# Varying a minibinder against an HD-GYP domain protein

The target is an HD-GYP domain-containing protein from Bacillales, and the binder is a 73-residue helical miniprotein. All structures and binding outcomes here are computed, not measured.

Target sequence: MNFLKEKHPETHRHSVRVAMLGEELAVAMKLSSKDKNHLVRGCFLHDIGKSFIPVHILEQQEPLLEDQMNILQLHPLIGADLAKDFPGIDQVVADIIRYHHERWDGSGYPCGLSGTRIPLLARICAVVDAYDEIQFMNGCRKRSTIELARKELRAGAGVQFDKTVVDHFLELSDLQLSL

Starting design: MSRAERLAEAYIEAYKKGKESPQDPLKDIGILLLMYYRKLRAGEDPEETADKLEILTAIFERLLEEEEKERRQ

Folding the sequences together gives this model.
């Protein structure tokens, strides 16, 4: 993670926030200590593969072209493979990283997994990751963005996201979501 | 043009546009090539590993060409 912090500090800060939100959601979902520890590590590392993506693609304002998107879509695969070389990281954590862009409806990447074929902890990571991305549009947290993020997550339940995970997320307080 | 070559072109274009930011793409791609080469020798996920090596090798070759082109300037 240190090399990501130096190369793209915004992605590092995002990863820290996602890990903190993942822990809050894990507690609310009453995950075991083992599953909570896996989730927090997976959330913290989920974007490690972006260290190898050109900064222009990470920062581009315009919609990505097909080949640019294909380059970006390598980051879960590369990140999962890199993380397995880290001490104390096992396949459960690597699978969070690998599958955090899978969609409940099967239209995600890298494998197009759907529903419960997606590991639970990856489904959880996907929700907290999406929330943070909405919250930090334009690099700033705004109060209207919390409610906007809740509405977008609710709209994506059963399509992009696991509905059960979204339901638990929506019960988190404004204080918990303000990390 | 192969998929690997298309992705390498897109990578190089994006790298050149982001040169104001600190990046060391030869080091980055070199690290990945070594990792996937080790996986290849170990027989780990052979088709997936070969696909990544093809893409990363194409990127690495284009980076070397860009470095040579800049040296001649």
């Amino acid at each position: 993670m240190n090399f990501l912090k130096e190369k793209h500090p915004e992605t590092h800060r995002h990863s820290v926030r996602v890990a903190m939100l993942g822990e809050e959601l894990a507690v609310a979902m009453k995950l075991s200590s083992k599953d909570k520890n896996h989730l927090v590590r997976g959330c913290f590392l989920h974007d490690i593969g972006k260290s190898f993506i050109p900064v222009h693609i990470l920062e581009q304002q315009e919609p990505l072209l097909e080949d640019q998107m294909n380059i970006l879509q390598l980051h879960p695969l590369i990140g999962a493979d890199l993380a397995k070389d880290f001490p104390g990281i096992d396949q459960v954590v690597a699978d969070i990283i690998r599958y955090h862009h899978e969609r409940w409806d099967g239209s995600g990447y890298p494998c197009g997994l759907s529903g419960t074929r997606i590991p639970l902890l990856a489904r959880i990571c996907a929700v907290v990751d999406a929330y943070d991305e909405i919250q930090f549009m334009n690099g700033c947290r705004k109060r209207s963005t919390i409610e906007l993020a809740r509405k977008e997550l609710r709209a994506g339940a059963g399509v992009q996201f696991d509905k059960t995970v979204v339901d638990h997320f929506l019960e988190l307080s404004d204080l918990q979501l303000s990390l | 043009m192969s998929r690997a070559e298309r992705l390498a072109e897109a990578y190089i274009e994006a790298y050149k546009k982001g040169k104001e930011s600190p990046q060391d793409p030869l080091k980055d791609i070199g690290i990945l090539l070594l990792m996937y080469y080790r996986k290849l020798r170990a027989g780990e996920d052979p088709e997936e590993t070969a696909d990544k090596l093809e893409i990363l090798t194409a990127i690495f070759e284009r980076l070397l060409e860009e470095e040579e082109k800049e040296r001649r300037q």

In the starting model, binder helix 1 lies along target Pro54, His56, Ile57, Asp67 and Ile71. Helix 2 sets Leu32 and Met35 against a hydrophobic patch of target Phe52, Ile78 and Leu82, flanked by salt bridges to target Lys7 and Asp85. Helix 3 reaches target Leu77 and Arg98. This design is the first lead, and every change is made on the binder.

## 1. Leu7Phe + Ala14Ile + Leu32Arg + Met35Gln

Binder Leu7 touches target Asp67 and Ile71, Ala14 meets target Pro54, His56 and Ile57, and Leu32 and Met35 cover the hydrophobic patch. Predicted affinity after these changes stands far below that of the current lead. No reliable binding mode emerges. A charge in the patch and extra bulk on helix 1 are both plausible causes.

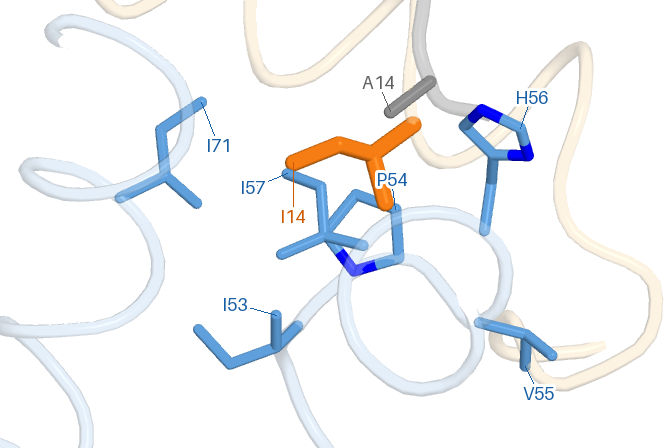
Ala14Ile is laid onto the earlier pose, with the old side chain gray, the new one orange, and target residues including Pro54, His56 and Ile57 blue. Throughout, dashed lines are the polar contacts of just the one model drawn; the text follows the consensus of the predictions, so the two can differ.

## 2. Ala10Tyr + Gly18Thr + Ser21Ile + Asp28Ile

Binder Ala10 rests on target Asp67, Gly18 grazes target His56, and Ser21 meets target Val55. Binder Asp28 pairs with target Lys7 and touches target Phe52. With these changes, predicted affinity falls sharply. The binder cannot be placed with confidence, perhaps because larger side chains at positions 10 and 18 hold helix 1 away.

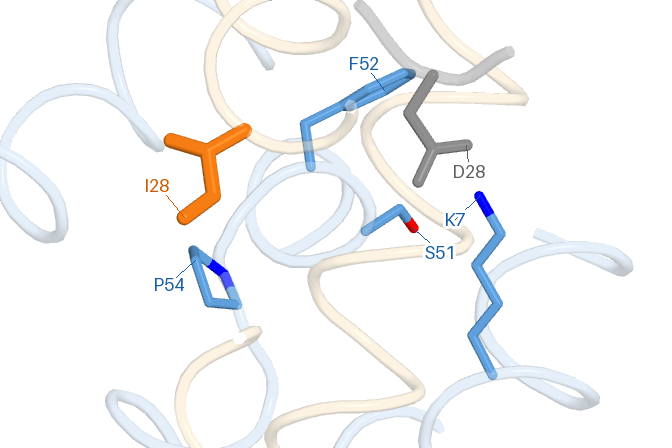
Asp28Ile is laid onto the earlier pose beside target Lys7, Ser51, Phe52 and Pro54.

## 3. Asp28Lys + Met35Leu

Binder Asp28 forms the salt bridge to target Lys7, while Met35 spans target Asp81 and Leu82. The predicted effect on binding is unfavorable. Binder Lys28 still touches target Phe52 but sits near the positive target Lys7, and Leu35 misses target Leu82. Either repulsion in this pose or leucine's shorter reach could explain the loss.

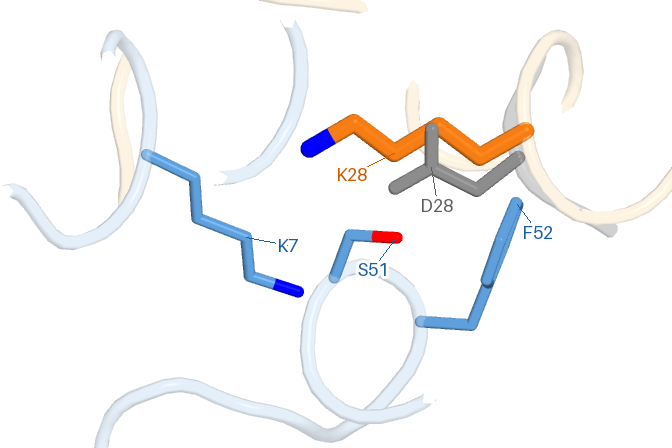
Asp28Lys is shown with target Lys7, Ser51 and Phe52.

## 4. Lys17Ala + Asp51Trp

Binder Lys17 lies against target His56, and Asp51 has no regular partner. Modelled affinity stands about level with the current lead, which is kept. Binder Ala17 still meets target His56, though Ala14 no longer does, and Trp51 reaches target Leu74 and Leu77. The added hydrophobic contact brings no net gain.

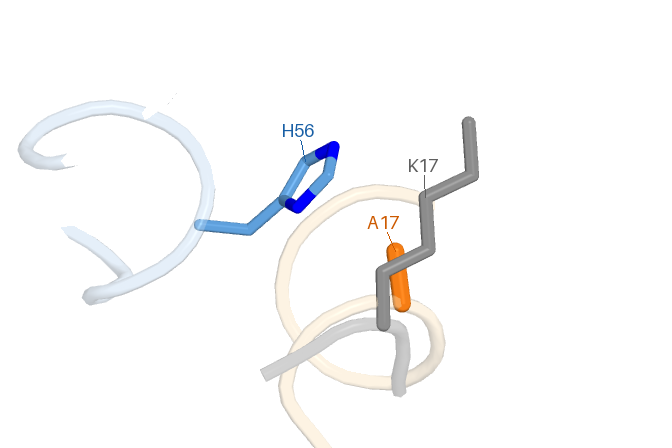
Lys17Ala is shown beside target His56.

## 5. Tyr11Phe + Met35Gly

Binder Tyr11 leans on target Pro54, and Met35 on target Asp81 and Leu82. With this pair introduced, computed affinity drops steeply. The model settles on no dependable pose. Glycine removes the packing side chain and tends to destabilize helices, a likely cause, although the lost tyrosine hydroxyl may also matter.

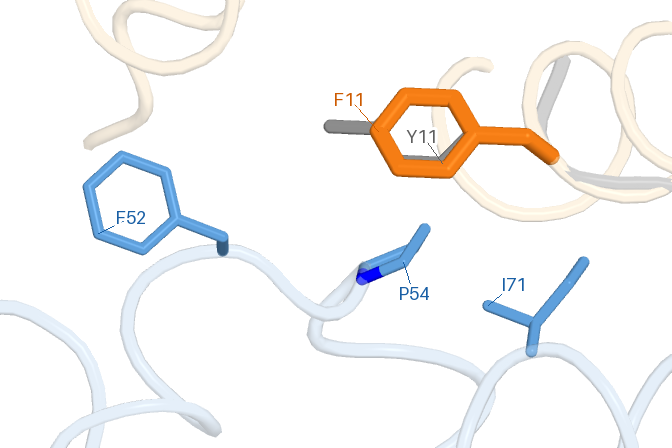
Tyr11Phe is shown with target Phe52, Pro54 and Ile71.

## 6. Ala10Ile + Ser21Arg + Arg38Leu + Glu48Lys

Binder Ala10 and Ser21 touch target Asp67 and Val55, while Arg38 and Glu48 form salt bridges with target Asp85 and Arg98, respectively. The expected effect on binding is unfavorable. Binder Ile10 adds contact with target Gln68 and Ile71, Arg21 pairs with target Glu59, and Lys39 shifts to target Asp85. Positions 38 and 48 lose their bridges, however, and the new contacts apparently do not compensate.

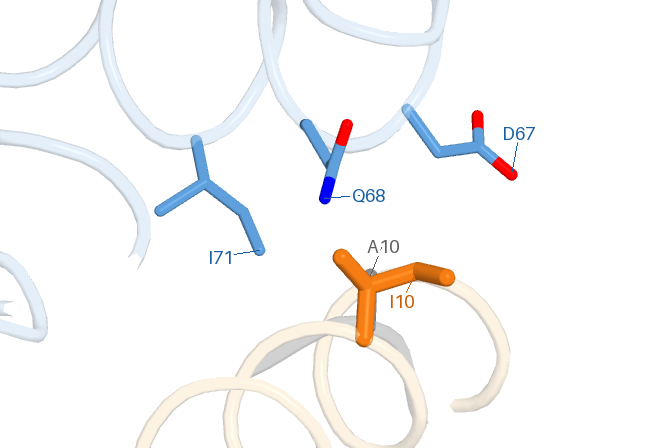
Ala10Ile is shown with target Asp67, Gln68 and Ile71.

## 7. Leu7Lys + Lys17Thr + Met35Ala + Glu48Ile

Binder Leu7 and Met35 reach target Ile71 and Leu82, Lys17 meets target His56, and Glu48 pairs with target Arg98. Predicted affinity ends up far below the current lead's. There is no trustworthy complex to inspect, but charging position 7 and truncating position 35 probably weaken nonpolar packing on both helices.

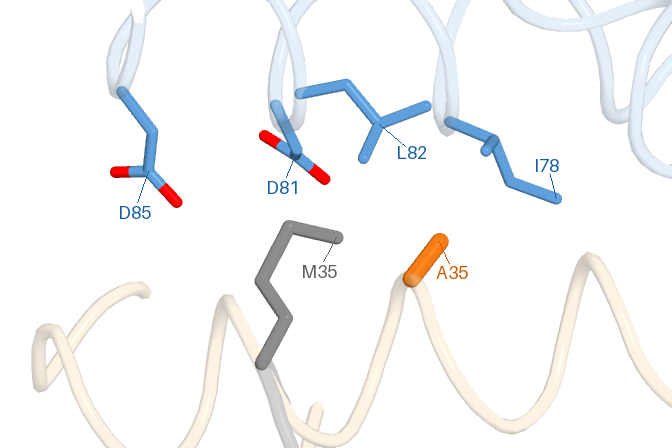
Met35Ala is laid onto the earlier pose near target Ile78, Asp81, Leu82 and Asp85.

## 8. Ser21Val + Pro22Lys

Binder Ser21 touches target Val55 from the loop, and Pro22, opening helix 2, brushes target Lys7. With both replaced, modelled affinity falls. Binder Val21 stays against target Val55, Gln23 loses its packing there, and Lys22 finds no lasting partner. The original residues may help shape this turn.

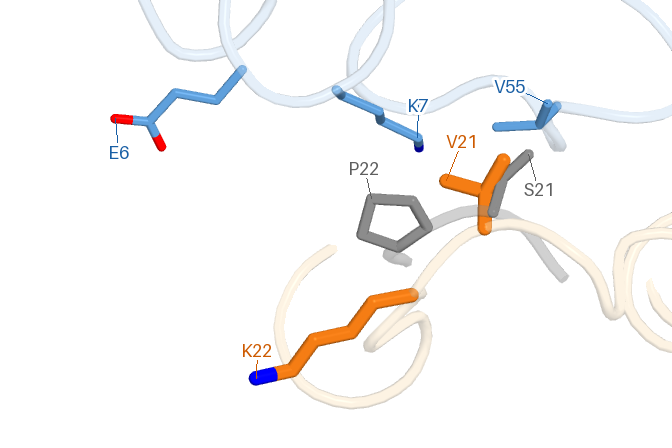
Ser21Val + Pro22Lys is shown with target Glu6, Lys7 and Val55.

## 9. Arg6Pro + Ala10Leu + Gln23Asn + Leu32Val

Binder Arg6 and Ala10 engage target Asp67, Gln23 hydrogen-bonds to the target Val55 backbone, and Leu32 sits against target Phe52 and Ile78. The computed effect on binding is strongly unfavorable. The binder's placement becomes uncertain. Proline cannot keep arginine's salt bridge and may distort helix 1, while valine may underfill the patch.

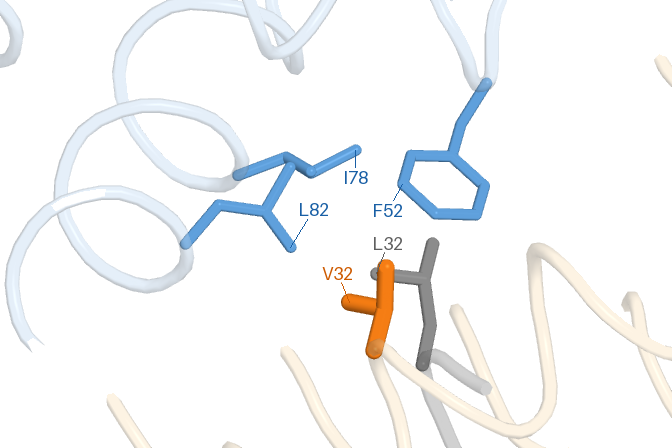
Leu32Val is shown with target Phe52, Ile78 and Leu82.

## 10. Leu7Met + Lys17Arg + Asp28Thr + Leu32Asp

Binder Leu7 meets target Asp67 and Ile71, Lys17 meets target His56, and Asp28 and Leu32 share target Phe52. Expected affinity stands well below the current lead's. No convincing pose is found. Leu32Asp is the chief suspect because burying a carboxylate against nonpolar residues is costly, but this variant does not isolate it.

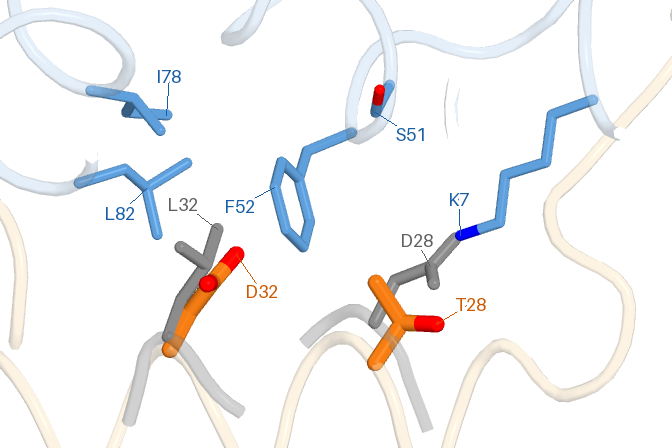
Leu32Asp + Asp28Thr is laid onto the earlier pose near target Lys7, Phe52, Ile78 and Leu82.

## 11. Arg6Lys + Leu7Val + Leu32Glu + Arg38Trp

Binder Arg6 and Arg38 pair with target Asp67 and Asp85, Leu7 reaches target Ile71, and Leu32 occupies the patch. With these changes, predicted affinity drops a long way. The complex is too uncertain to assign contacts. Charge at position 32 may again be responsible, compounded by losing the positive partner of target Asp85.

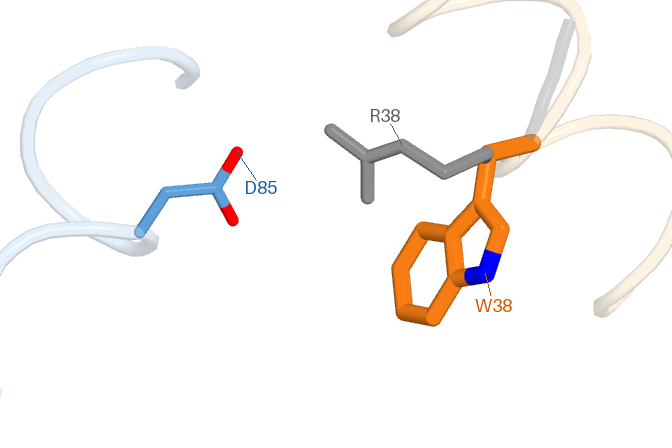
Arg38Trp is laid onto the earlier pose beside target Asp85.

## 12. Tyr11Lys + Tyr15Val + Met35Lys + Tyr36Leu

Binder Tyr11 rests on target Pro54, which Tyr15 only skims. Binder Met35 and Tyr36 both meet target Asp81, the tyrosine with a hydrogen bond. The modelled effect on binding is severely unfavorable. The binder adopts a different pose in which none of the new residues holds a contact. Lysines at the packing positions 11 and 35 plausibly disfavor the original arrangement.

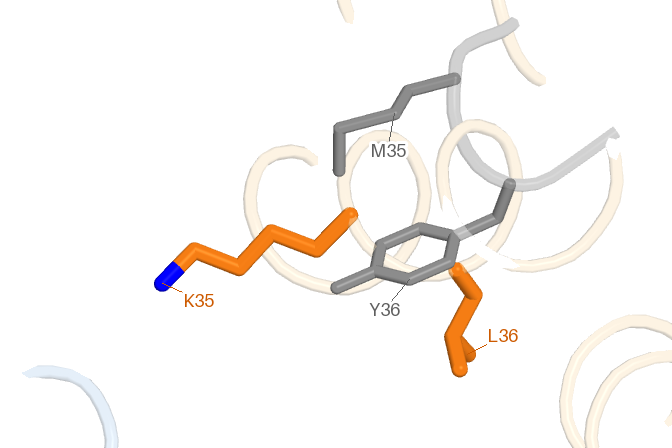
Met35Lys + Tyr36Leu is shown with the old binder laid onto the new pose and no target residue close enough to draw.

## 13. Lys17Ala + Pro25His + Asp28Lys + Glu54Asp

Binder Lys17 touches target His56 and Asp28 pairs with target Lys7, while binder Pro25 and Glu54 lack regular partners. Predicted affinity stands roughly level with the current lead, so nothing is carried forward.

Binder His25 meets target Pro54, and Lys28 and Tyr11 hydrogen-bond to the backbone of target Ser51 and Phe52, respectively. These gains may be offset as binder Gln23 leaves target Val55 and Glu48 loses its salt bridge.

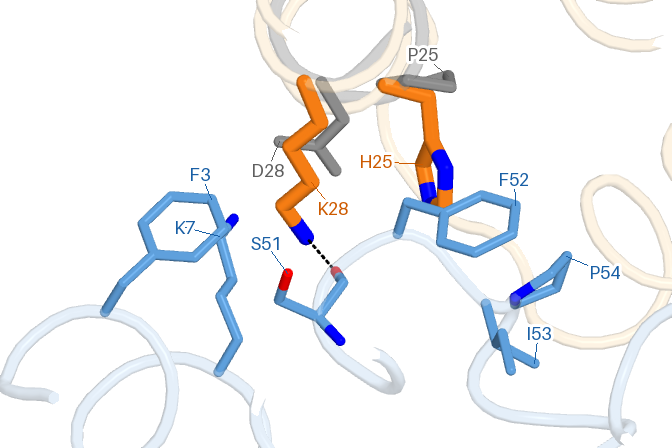
Asp28Lys + Pro25His is shown with target residues including Lys7, Ser51, Phe52 and Pro54.

## 14. Leu7Asn + Glu48Phe

Binder Leu7 lies against target Asp67 and Ile71, and Glu48 pairs with target Arg98. With the pair changed, computed affinity falls sharply. Binder Asn7 turns to hydrogen-bond with target Asn70, and Phe48 only grazes target Pro110. Variant 13 tolerates losing the same salt bridge, which suggests that leucine's packing is the more serious loss.

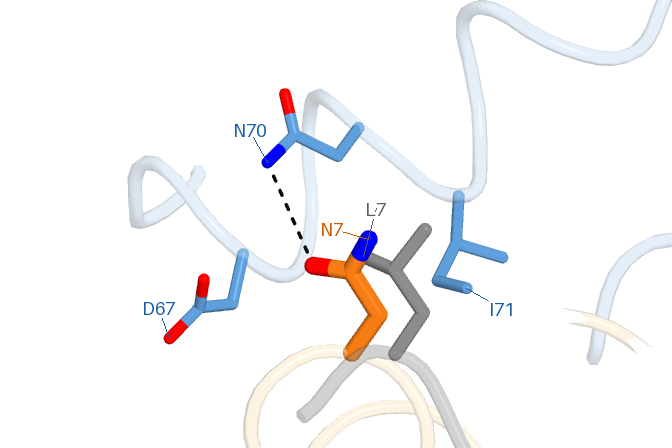
Leu7Asn is shown with target Asp67, Asn70 and Ile71.

## 15. Ala14Ser + Lys52Trp

Binder Ala14 nestles among target Pro54, His56 and Ile57, and Lys52 lies on target Leu77. The predicted effect on binding is unfavorable. Binder Trp52 spreads over target Leu74, Leu77 and Ile78, but Ser14 loses target His56 and the Glu48 salt bridge breaks. A hydroxyl in a snug site or a bulky ring shifting helix 3 could outweigh the added packing.

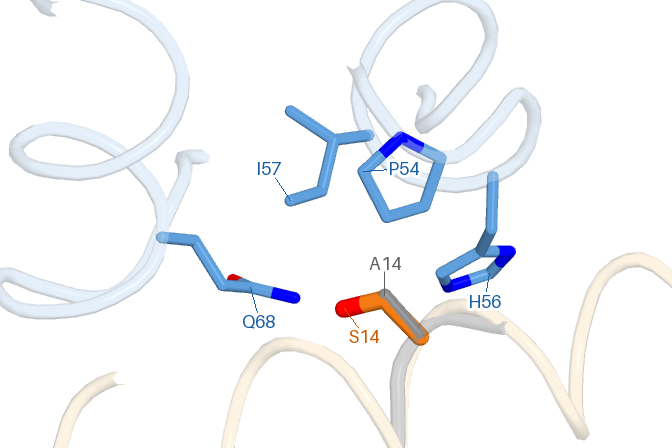
Ala14Ser is shown with target Pro54, His56, Ile57 and Gln68.

## 16. Tyr15Val + Pro25His + Asp28Lys + Glu48Gln

Binder Tyr15 skims target Pro54, Pro25 has no settled contact, and Asp28 and Glu48 pair with target Lys7 and Arg98. Predicted affinity stands above the current lead's, and this variant becomes the lead.

Binder Val15 and His25 both rest on target Pro54. Binder Lys28 and Tyr11 hydrogen-bond to the backbone of target Ser51 and Phe52, while Gln23 and Gln48 are disengaged. Variant 13 shares Pro25His + Asp28Lys without a gain, so the benefit seems to depend on the accompanying changes.

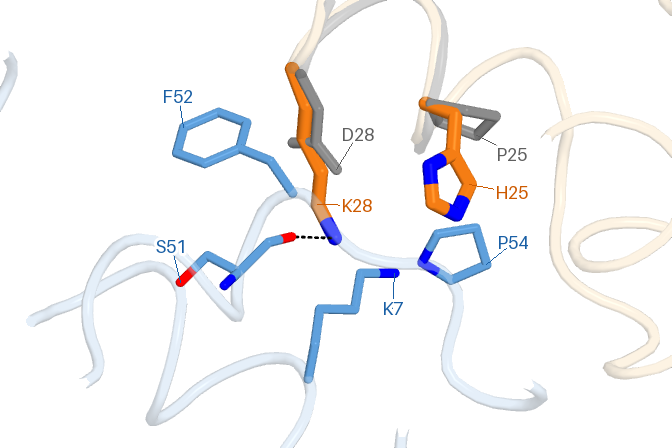
Asp28Lys + Pro25His is shown with target Lys7, Ser51, Phe52 and Pro54.

## 17. Leu56Phe + Glu67Asp

Neither Leu56 nor Glu67, both on binder helix 3, consistently touches the target in the current lead. With these changes, modelled affinity rises, and both are carried forward. Binder Phe56 reaches target Leu74 and Ile78, although Leu32 loses a contact with target Leu82. The binder's new Asp67 remains unengaged, so the ring's added hydrophobic coverage is the likelier explanation.

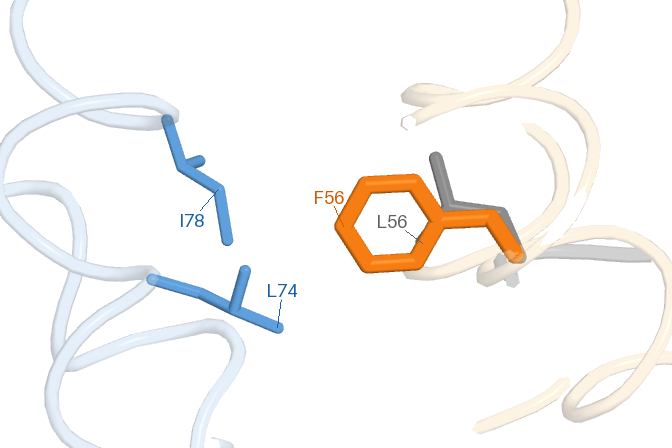
Leu56Phe is shown with target Leu74 and Ile78.

## 18. Arg6Lys + Leu7Ser + Tyr11Ala + Lys17Thr

Binder Arg6 and Leu7 engage target Asp67, and Lys17 meets target His56. Binder Tyr11 bonds to the target Phe52 backbone and lies against target Pro54 and Ile71. The expected effect on binding is strongly unfavorable. No credible pose remains, probably because serine and alanine strip helix 1 of much of its packing surface.

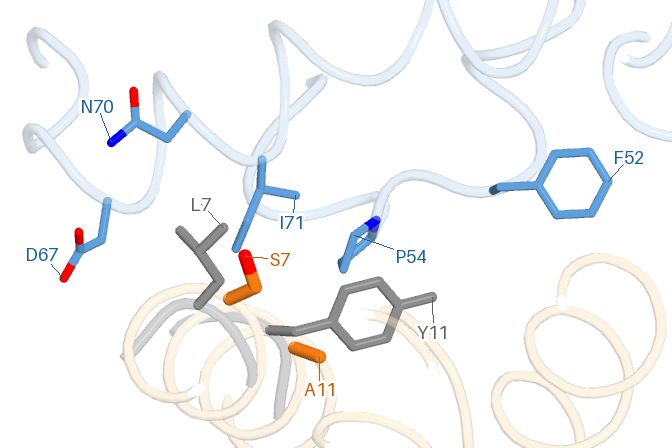
Tyr11Ala + Leu7Ser is laid onto the earlier pose near target Phe52, Pro54, Asp67 and Ile71.

## The resulting design

Variant 17 is the best overall, carrying Tyr15Val + Pro25His + Asp28Lys + Glu48Gln + Leu56Phe + Glu67Asp. Its predicted binding is far better than the starting design's, and its interface is modelled with confidence.

Final sequence: MSRAERLAEAYIEAVKKGKESPQDHLKKIGILLLMYYRKLRAGEDPEQTADKLEIFTAIFERLLEEDEKERRQ

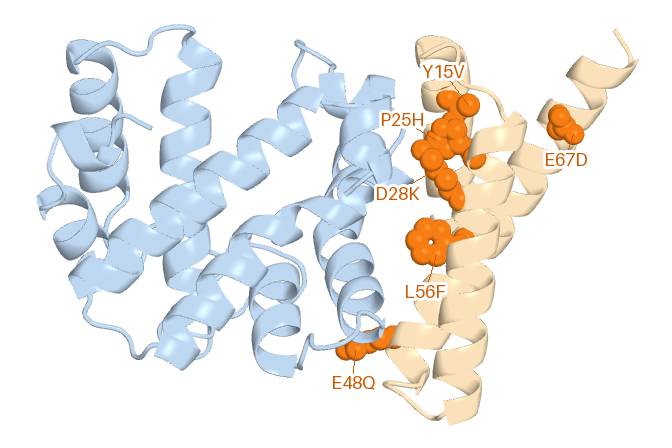
The whole final complex shows the target in pale blue and the binder in pale orange, with side chains that differ from the start as orange spheres.

## What this target wants from a binder

Every variant combines changes, so preferences at single positions are inferences. The predictions favor a nonpolar center: binder Leu7 beside target Asp67, Tyr11 against target Pro54 and Ile71, Leu32 on target Phe52 and Ile78, and Met35 reaching target Leu82. Every variant that alters one of these fares worse. An aromatic ring at binder position 56 extends this center to target Leu74.

Around it, the predictions favor binder Val15 and His25 against target Pro54, together with hydrogen bonds from Tyr11 and Lys28 to the target backbone. Small alanines appear to suit binder positions 10 and 14. At the rim, the final model pairs binder Arg6 with target Asp67, binder Asp24 with target Lys7, and binder Tyr36 and Lys52 with target Asp81. The salt bridge to target Arg98 appears dispensable.

The predictions disfavor charged, polar or shortened replacements in the center, proline within helix 1, and added bulk where that helix lies close to the target.